# Recognition of a Bacterial Glyoxalase by an Antibody Fv

Target, a bacterial glyoxalase: MKIDHIAMYVNDLDAAKGFFTTYFGAQPGELYHNRKTGFRSYFLRFSDGARLELMQKPGTADAGKPPARTGYIHLALSVGSAEAVDALTARLRGDGYKVLSGPRTTGDGYYESCVLGIEGNQVEITV

Starting antibody Fv: VH: QITLKESGPTLVKPTQTLTLTCTFSGFSLSESRIIASWIRQPPGKALEWLASIFSDDTKRYNPSLKSRLTVTKDTSKNQVVLTMTNMDPVDTATYYCARIQARQGYYWGQGTLVTVSS VL: DIQMTQSPSSLSTSVGDRVTITCRASQDDNPYPAWYQQKPGKAPKLLIYDTSNLQSGVASRFSGSGSGTDFTFTISSLQPEDVATYFCQQDYGGIWTFGQGTKLEIK

The predicted pose of the binder on its target:
Amino acid sequence: MKIDHIAMYVNDLDAAKGFFTTYFGAQPGELYHNRKTGFRSYFLRFSDGARLELMQKPGTADAGKPPARTGYIHLALSVGSAEAVDALTARLRGDGYKVLSGPRTTGDGYYESCVLGIEGNQVEITV
Amino acid sequence: QITLKESGPTLVKPTQTLTLTCTFSGFSLSESRIIASWIRQPPGKALEWLASIFSDDTKRYNPSLKSRLTVTKDTSKNQVVLTMTNMDPVDTATYYCARIQARQGYYWGQGTLVTVSS
Amino acid sequence: DIQMTQSPSSLSTSVGDRVTITCRASQDDNPYPAWYQQKPGKAPKLLIYDTSNLQSGVASRFSGSGSGTDFTFTISSLQPEDVATYFCQQDYGGIWTFGQGTKLEIK
Repeated sequence: MKIDHIAMYVNDLDAAKGFFTTYFGAQPGELYHNRKTGFRSYFLRFSDGARLELMQKPGTADAGKPPARTGYIHLALSVGSAEAVDALTARLRGDGYKVLSGPRTTGDGYYESCVLGIEGNQVEITV
Repeated sequence: QITLKESGPTLVKPTQTLTLTCTFSGFSLSESRIIASWIRQPPGKALEWLASIFSDDTKRYNPSLKSRLTVTKDTSKNQVVLTMTNMDPVDTATYYCARIQARQGYYWGQGTLVTVSS
Repeated sequence: DIQMTQSPSSLSTSVGDRVTITCRASQDDNPYPAWYQQKPGKAPKLLIYDTSNLQSGVASRFSGSGSGTDFTFTISSLQPEDVATYFCQQDYGGIWTFGQGTKLEIK
């Protein structure tokens, strides 16, 4: 058993696609568009593992994203090395994304940072 | 049972190079997401971090000692090795190795006292 | 780069008393300090990680809190076995920094 994909609704589908392709090397598939409902999506592939589905649909509510809420809270992406964690975190910070924590070693032994990514969604960058 | 054991000389003369080996039992250094670290403590004084090596072979060194330190790992022997050049009597300390495993926290060796004197 | 300044350097108090030890980071890079207990001749023992999280197997009388640059370690009711030296520790960019230590004794 494995995770096939994880999905998220976004307000700006192309900007969200651009975020993951630019910073995480995601490879987008073709746009899916259901013309009756207005639903649109991309599946994003990474080098390995589960895909990320980005979705946009008219009428989707954009509730606040407090840090301590129930539900899926972040997407964690392995970038291969501690040096890559440092470099990507610095790049995101320099491009205006807020770094919530790190890079650092967490109490359970992960070297990572946590960044507010596209539309205020948390992304953990780990080894 | 995960255990760490420091080994190496207990007496070193000034200017010599210290080489310490940390041997791991109960798990393999080839596992992902490990961090192995060296920390020392002079008698009666505070802990001082020296170096860390990550599973991806990235290394971090105490900036004040960086020119004197080298940390390496040998996954075939399940060992992490610290080398410290130009030893001085002020480097007399108990030297600990430690490792970090995801979701298991920190494990420390028993430490080995290294005395630097003529 | 980051310094951890710990106070007091020593503390003598009675069994049952509340103990407070503080640690200040030289920079506010959103620190998540850890707290260690060390008894003579022994390796340090991790008590608190990520500011306030109690390590598995550690008594609930130990706690940590704080934000910004100021962090506090508390023993709610001191026990005889808590005589030890206590250290705070920070990891920033994979560089570890320890506080100077607080020696805790019982009157």

The site centres on target residues Val99 to Tyr111, a run of loops and strands, and includes a helix bearing Ala82, Asp86 and Arg93. Numbering is sequential along each chain and follows no antibody convention. Every structure and binding outcome here is computed, and none is measured. Each candidate is made from the current lead, initially the starting Fv, and only a predicted improvement is carried forward.

## The Arg104–Thr105 strand and its surroundings

Candidate 1, light-chain Y32I/D91N, is predicted to engage the target far less strongly than the current lead. Both original residues rest against target Arg104, and Asp91 hydrogen-bonds to the backbone and side chain of target Thr105. Removing a ring and a negative charge beside an arginine may be costly, but no reliable pose emerges to confirm this.

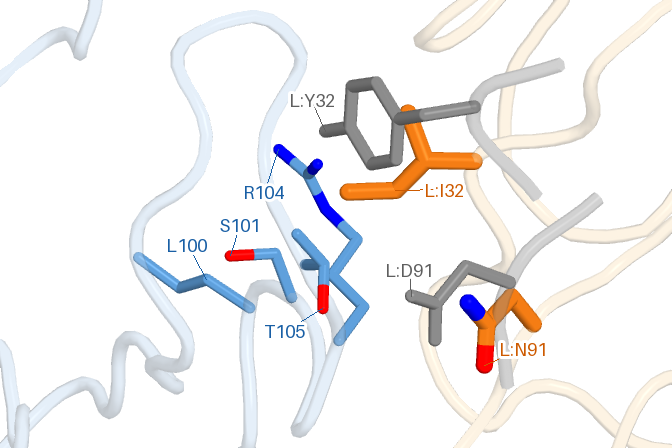
Light-chain Y32I/D91N beside target Arg104 and Thr105, with old side chains gray, new ones orange and target residues blue. Throughout, dashed lines are the polar contacts of just the one model drawn; some don't hold up in repeat predictions, and the text doesn't count them.

Candidate 2, heavy-chain D56G/R60S with light-chain Y32F, greatly destabilizes the modelled complex. Asp56 normally hydrogen-bonds to the target's Ala82 backbone, and Arg60 forms a salt bridge with target Asp86. The new arrangement is uncertain, but losing these helix contacts plausibly matters more than losing the tyrosine hydroxyl.

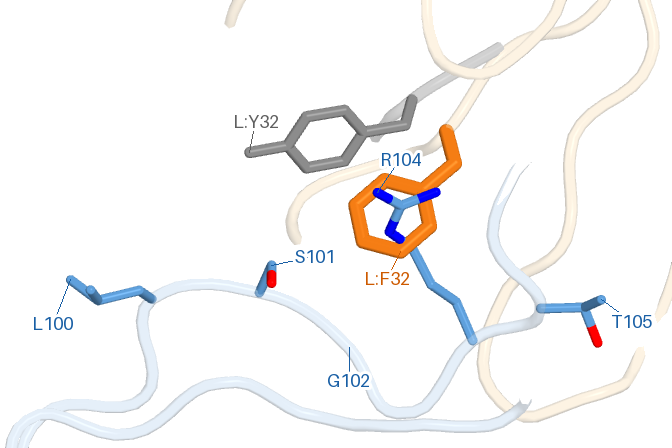
Light-chain Y32F, overlaid on the lead's pose, near target Ser101 and Arg104.

For candidate 3, heavy-chain T58N/A102P with light-chain D91N, predicted binding strength shrinks. In the lead, Thr58 touches target Ala82 and Ala102 touches target Tyr110. Proline may distort CDR-H3, although the candidate cannot be placed well enough to tell.

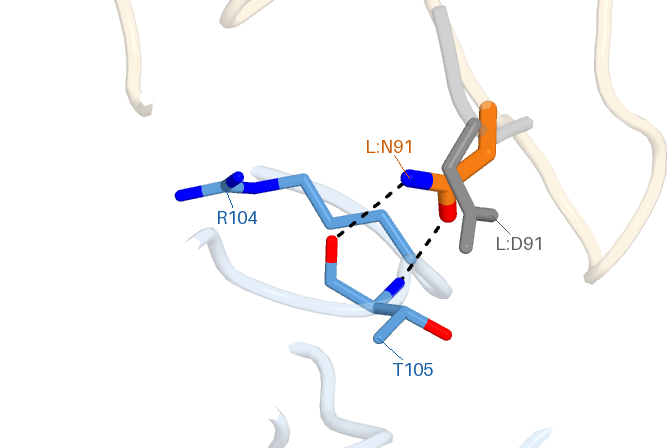
Light-chain D91N beside target Arg104 and Thr105.

Candidate 4, heavy-chain Y106I with light-chain D91N, registers little change in predicted affinity and is not kept. Tyr106 only grazes target residues 105–107, and isoleucine makes no lasting contact. Asn91 keeps its packing and its bond to the target's Thr105 backbone, losing the bond to that side chain. D91N alone therefore seems unlikely to explain the earlier losses.

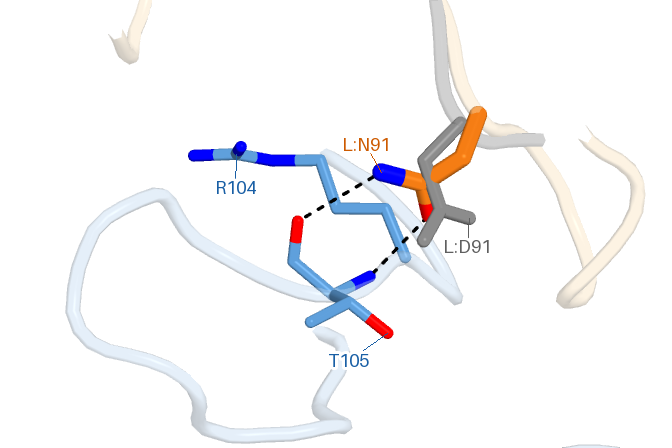
Target Arg104 and Thr105 with the light-chain D91N mutation.

Candidate 5, heavy-chain D56E/R103G with light-chain Y32V, leaves computed binding level with the current lead. Glu56 reproduces the aspartate's contacts with target Ser81 and Ala82. Gly103 retains the hydrogen bond to target Asp108, which joins two backbones and needs no side chain. Val32 loses target Ser101 but still meets Arg104.

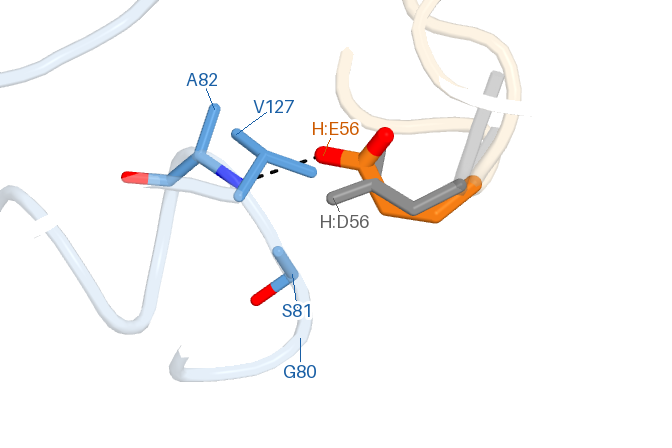
Heavy-chain D56E beside target Ser81 and Ala82.

## The loops flanking the strand

For candidate 6, light-chain G93T/G94L, binding is expected to be weaker. The Gly93 backbone hydrogen-bonds to target Pro103 and Tyr111, while Gly94 brushes the latter. Two branched side chains may hinder this close approach, though their placement is unresolved.

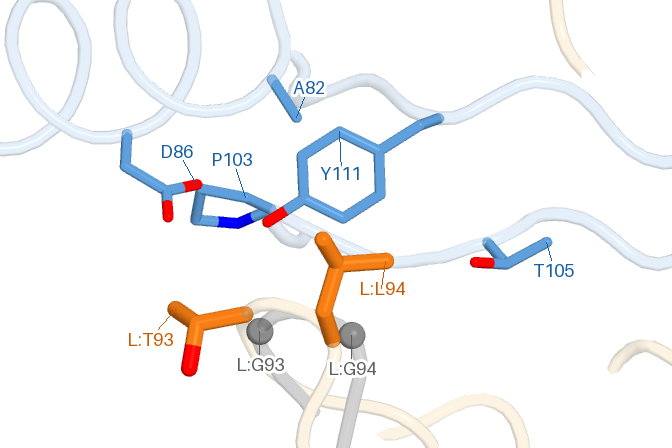
Light-chain G93T/G94L near target Pro103 and Tyr111.

Candidate 7, heavy-chain T58M with light-chain N30W, is predicted to hold the target far less strongly. Asn30 hydrogen-bonds to the backbone of target Leu100, and Thr58 sits against target Ala82. Both replacements are larger, so crowding is possible, but there is no dependable model of their contacts.

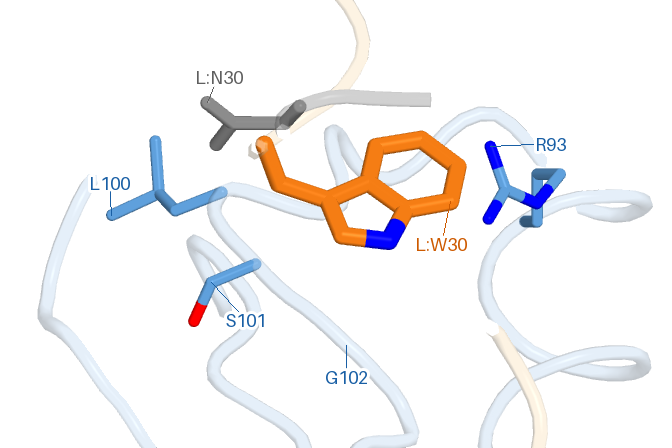
Light-chain N30W near target Arg93 and Leu100.

Candidate 8, light-chain Y32Q/G93N, destabilizes the predicted complex. It removes the ring lying against target Ser101 and Arg104 and alters the glycine bonded to target Pro103. With the resulting pose uncertain, the two effects cannot be separated.

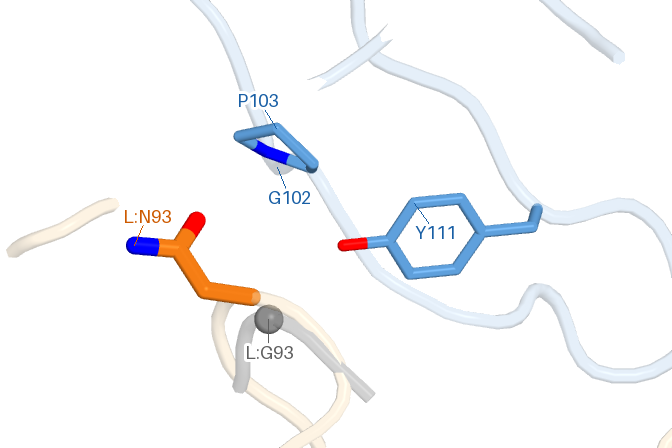
Light-chain G93N beside target Gly102, Pro103 and Tyr111.

For candidate 9, light-chain Y32E/Y49F/Y92I, computed binding strength falls. The three tyrosines respectively touch target Ser101 and Arg104, rest on target Gly107 and skim target Pro103. Glutamate could in principle pair with the arginine, but no convincing pose supports this, and lost aromatic packing may outweigh any attraction.

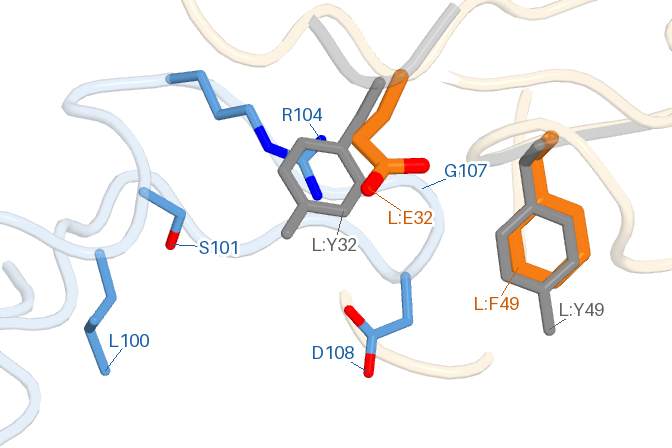
Light-chain Y32E/Y49F near target Arg104 and Gly107.

Candidate 10, heavy-chain D56T/A102Y with light-chain D50Y, registers a large loss of predicted affinity. Asp50 forms a salt bridge with target Arg104 and a hydrogen bond to the target's Gly107 backbone, and tyrosine cannot supply its charge. The new geometry is unknown, so added bulk beside target Tyr110 or a disturbed bond to target Ala82 may also contribute.

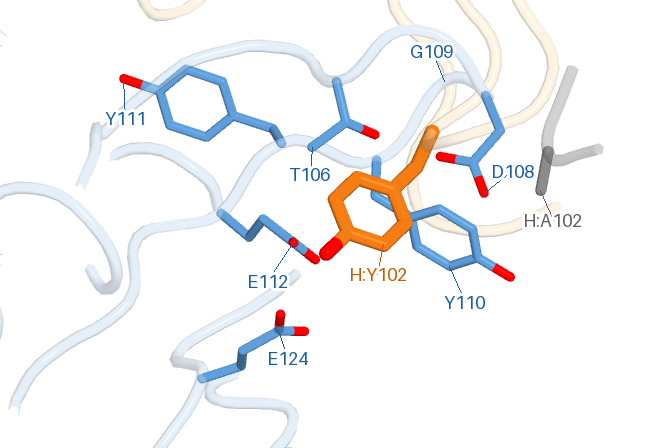
Heavy-chain A102Y, overlaid on the lead's pose, near target Asp108, Gly109 and Tyr110.

## The helix face and Pro103

Candidate 11, heavy-chain R60K/Q101K, raises computed binding and becomes the current lead. Lys60 preserves the salt bridge with target Asp86. Lys101 only skims target Asp108, as glutamine does, and Gly109, but its charge may suit the nearby acid. Elsewhere, heavy-chain Thr58 gains a hydrogen bond to the target's Glu83 backbone, while heavy-chain Ile100 loses its packing against target Thr105. Neither lysine can be credited alone.

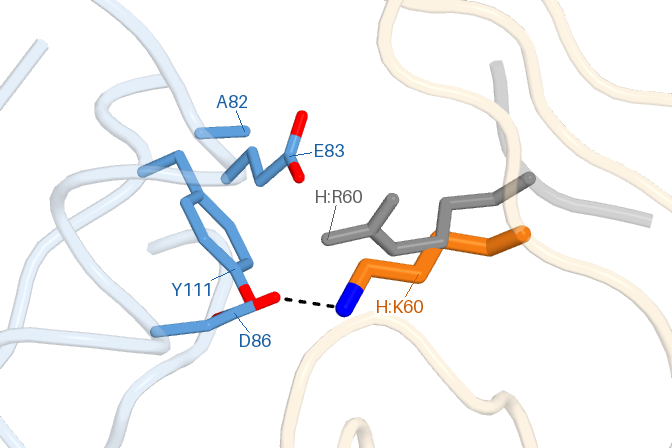
Heavy-chain R60K beside target Glu83 and Asp86.

For candidate 12, light-chain Y49T/D91N/G93Y, binding is expected to be stronger, and all three mutations pass into the current lead. Thr49 still touches target Gly107, and Asn91 again gives up the bond to the target's Thr105 side chain. Tyr93 keeps the backbone bond to target Pro103, loses that to Tyr111, and adds packing against target Asp86 and Pro103. Light-chain Tyr92 also settles against target Gly102. The added surface may explain the gain, and position 93 evidently has room for a ring in this setting.

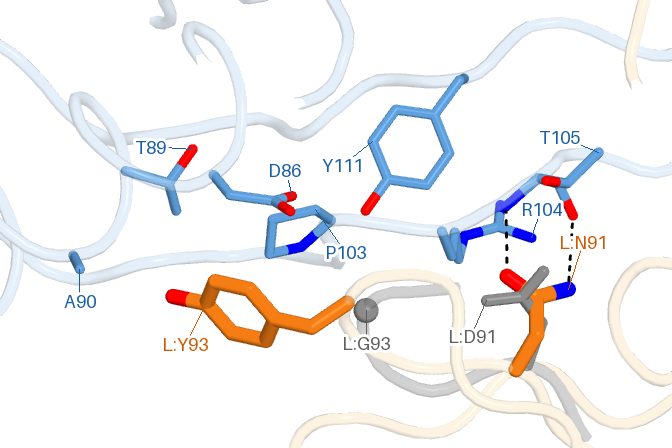
Light-chain D91N/G93Y near target Asp86, Pro103 and Thr105.

## The centre and rim of the site

Candidate 13, light-chain Y32W/D50T/Y92D, is predicted to engage the target far less strongly. It removes the acid paired with target Arg104, enlarges the ring beside that arginine, and replaces a tyrosine now hydrogen-bonded to target Arg93. No trustworthy pose results, and any of these could be responsible.

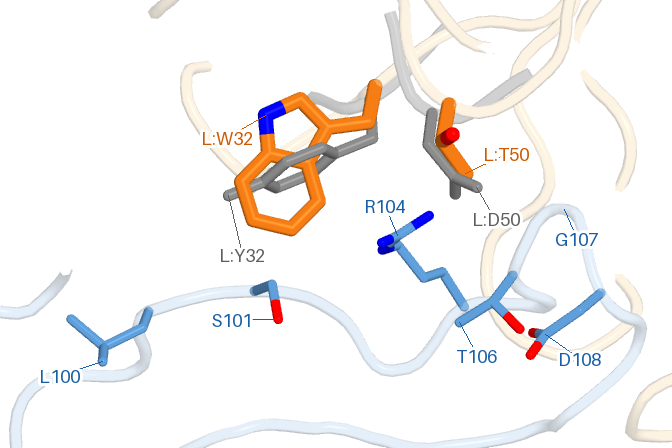
Light-chain Y32W/D50T, overlaid on the lead's pose, around target Arg104 and Gly107.

Candidate 14, heavy-chain R33Y with light-chain N91D, stabilizes the modelled complex and becomes the current lead. Arg33 hydrogen-bonds to target Ser78, Thr126 and the Val127 backbone. Tyrosine trades these bonds for packing against Val127 while staying on target Tyr110. The restored Asp91 packs less on target Thr105 but regains the bond to its hydroxyl. Light-chain Tyr93 recovers the backbone bond to target Tyr111, and light-chain Tyr92 leaves target Gly102. The gain may come from the new ring, the restored bonds or both.

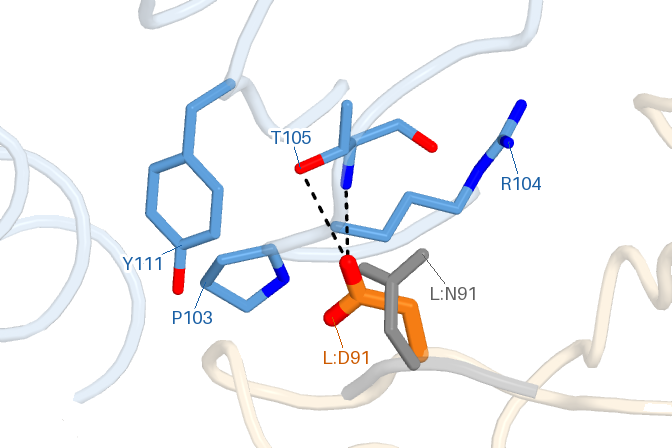
Light-chain N91D beside target Arg104, Thr105 and Tyr111.

For candidate 15, light-chain D50A/Y92F, predicted binding strength drops sharply. Alanine cannot form the salt bridge with target Arg104, and phenylalanine lacks a hydroxyl to offer target Arg93. Although the pose is unresolved, a third large loss involving Asp50 suggests that this acid matters.

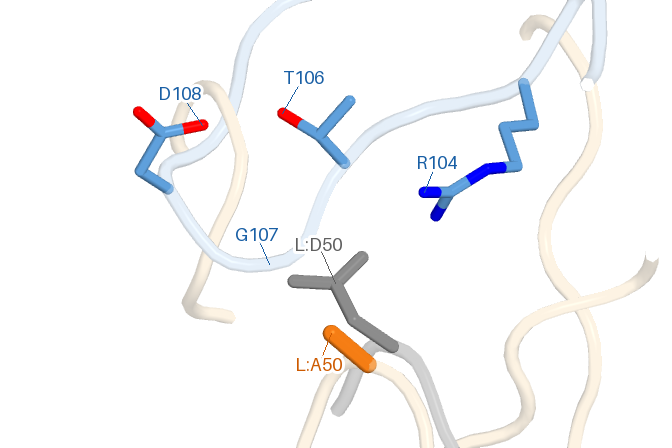
Light-chain D50A, overlaid on the lead's pose, near target Arg104 and Gly107.

Candidate 16, light-chain Y32K/D91V, registers a large fall in computed affinity. Both original residues lie against target Arg104. Lysine may repel that arginine, and the valine side chain cannot hydrogen-bond to target Thr105, but the actual contacts remain uncertain.

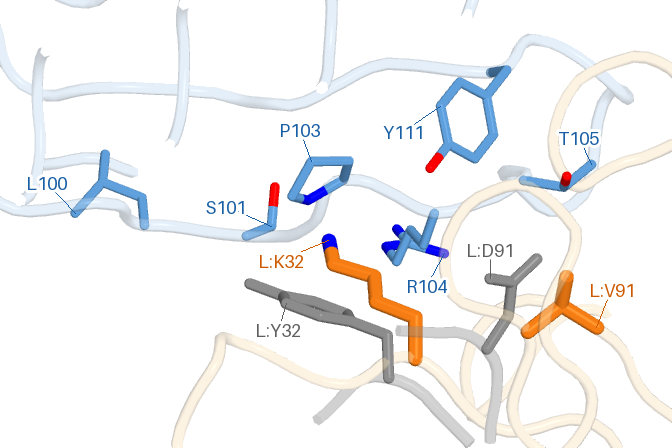
Light-chain Y32K/D91V, overlaid on the lead's pose, beside target Arg104 and Thr105.

Candidate 17, heavy-chain D56Y with light-chain Y32A, takes predicted binding far below the current lead. A bulky ring replaces the acid bonded to the target's Ala82 backbone, while the ring covering target Ser101 and Arg104 is cut to a methyl group. Either could unsettle the interface, and no reliable pose distinguishes them.

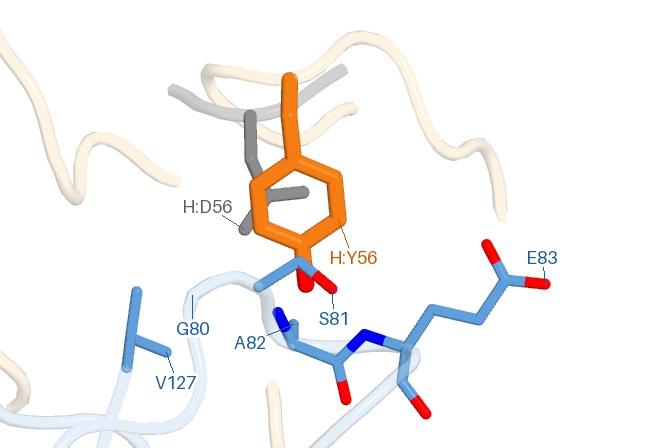
Heavy-chain D56Y, overlaid on the lead's pose, near target Ser81 and Ala82.

## The interface as a whole

The best design is candidate 14, predicted to bind far better than the starting Fv. It carries heavy-chain R33Y/R60K/Q101K and light-chain Y49T/G93Y.

Final sequence: VH: QITLKESGPTLVKPTQTLTLTCTFSGFSLSESYIIASWIRQPPGKALEWLASIFSDDTKKYNPSLKSRLTVTKDTSKNQVVLTMTNMDPVDTATYYCARIKARQGYYWGQGTLVTVSS VL: DIQMTQSPSSLSTSVGDRVTITCRASQDDNPYPAWYQQKPGKAPKLLITDTSNLQSGVASRFSGSGSGTDFTFTISSLQPEDVATYFCQQDYYGIWTFGQGTKLEIK

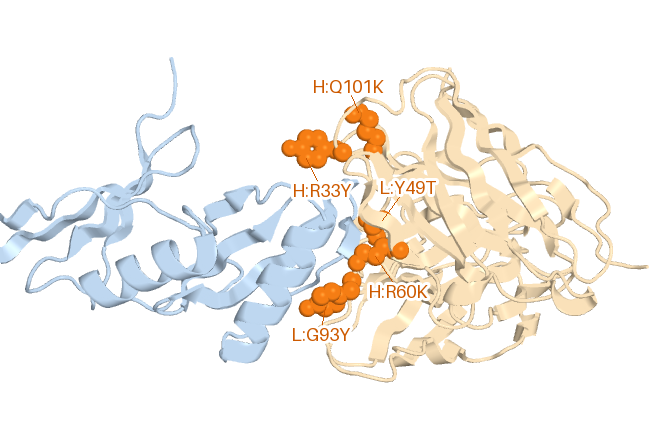
The final complex, with the target pale blue, the binder pale orange and side chains that differ from the start as orange spheres.

At the centre, the predictions favor surrounding target Arg104 and Thr105 with three light-chain residues: an acid at 50, a tyrosine at 32 and a small hydrogen-bond acceptor at 91, where aspartate makes one more bond than the tolerated asparagine. Along the target helix, they favor a positive heavy-chain residue 60 facing Asp86, and an acidic heavy-chain residue 56 at the Ala82 backbone.

At the rim, the favored combinations place tyrosine at heavy-chain 33, against target Tyr110 and Val127, and at light-chain 93, against target Asp86 and Pro103. They also retain bonds to the target backbone from light-chain Asn30 and from the backbones of light-chain 93 and heavy-chain 103.

The predictions argue against removing the charge at light-chain 50 or heavy-chain 60, placing a non-acidic residue at heavy-chain 56, or adding bulk at light-chain 30. Replacing light-chain Tyr32 is also risky, since only the candidate with valine there holds level. Every candidate combines mutations, so these single-position preferences remain inferences.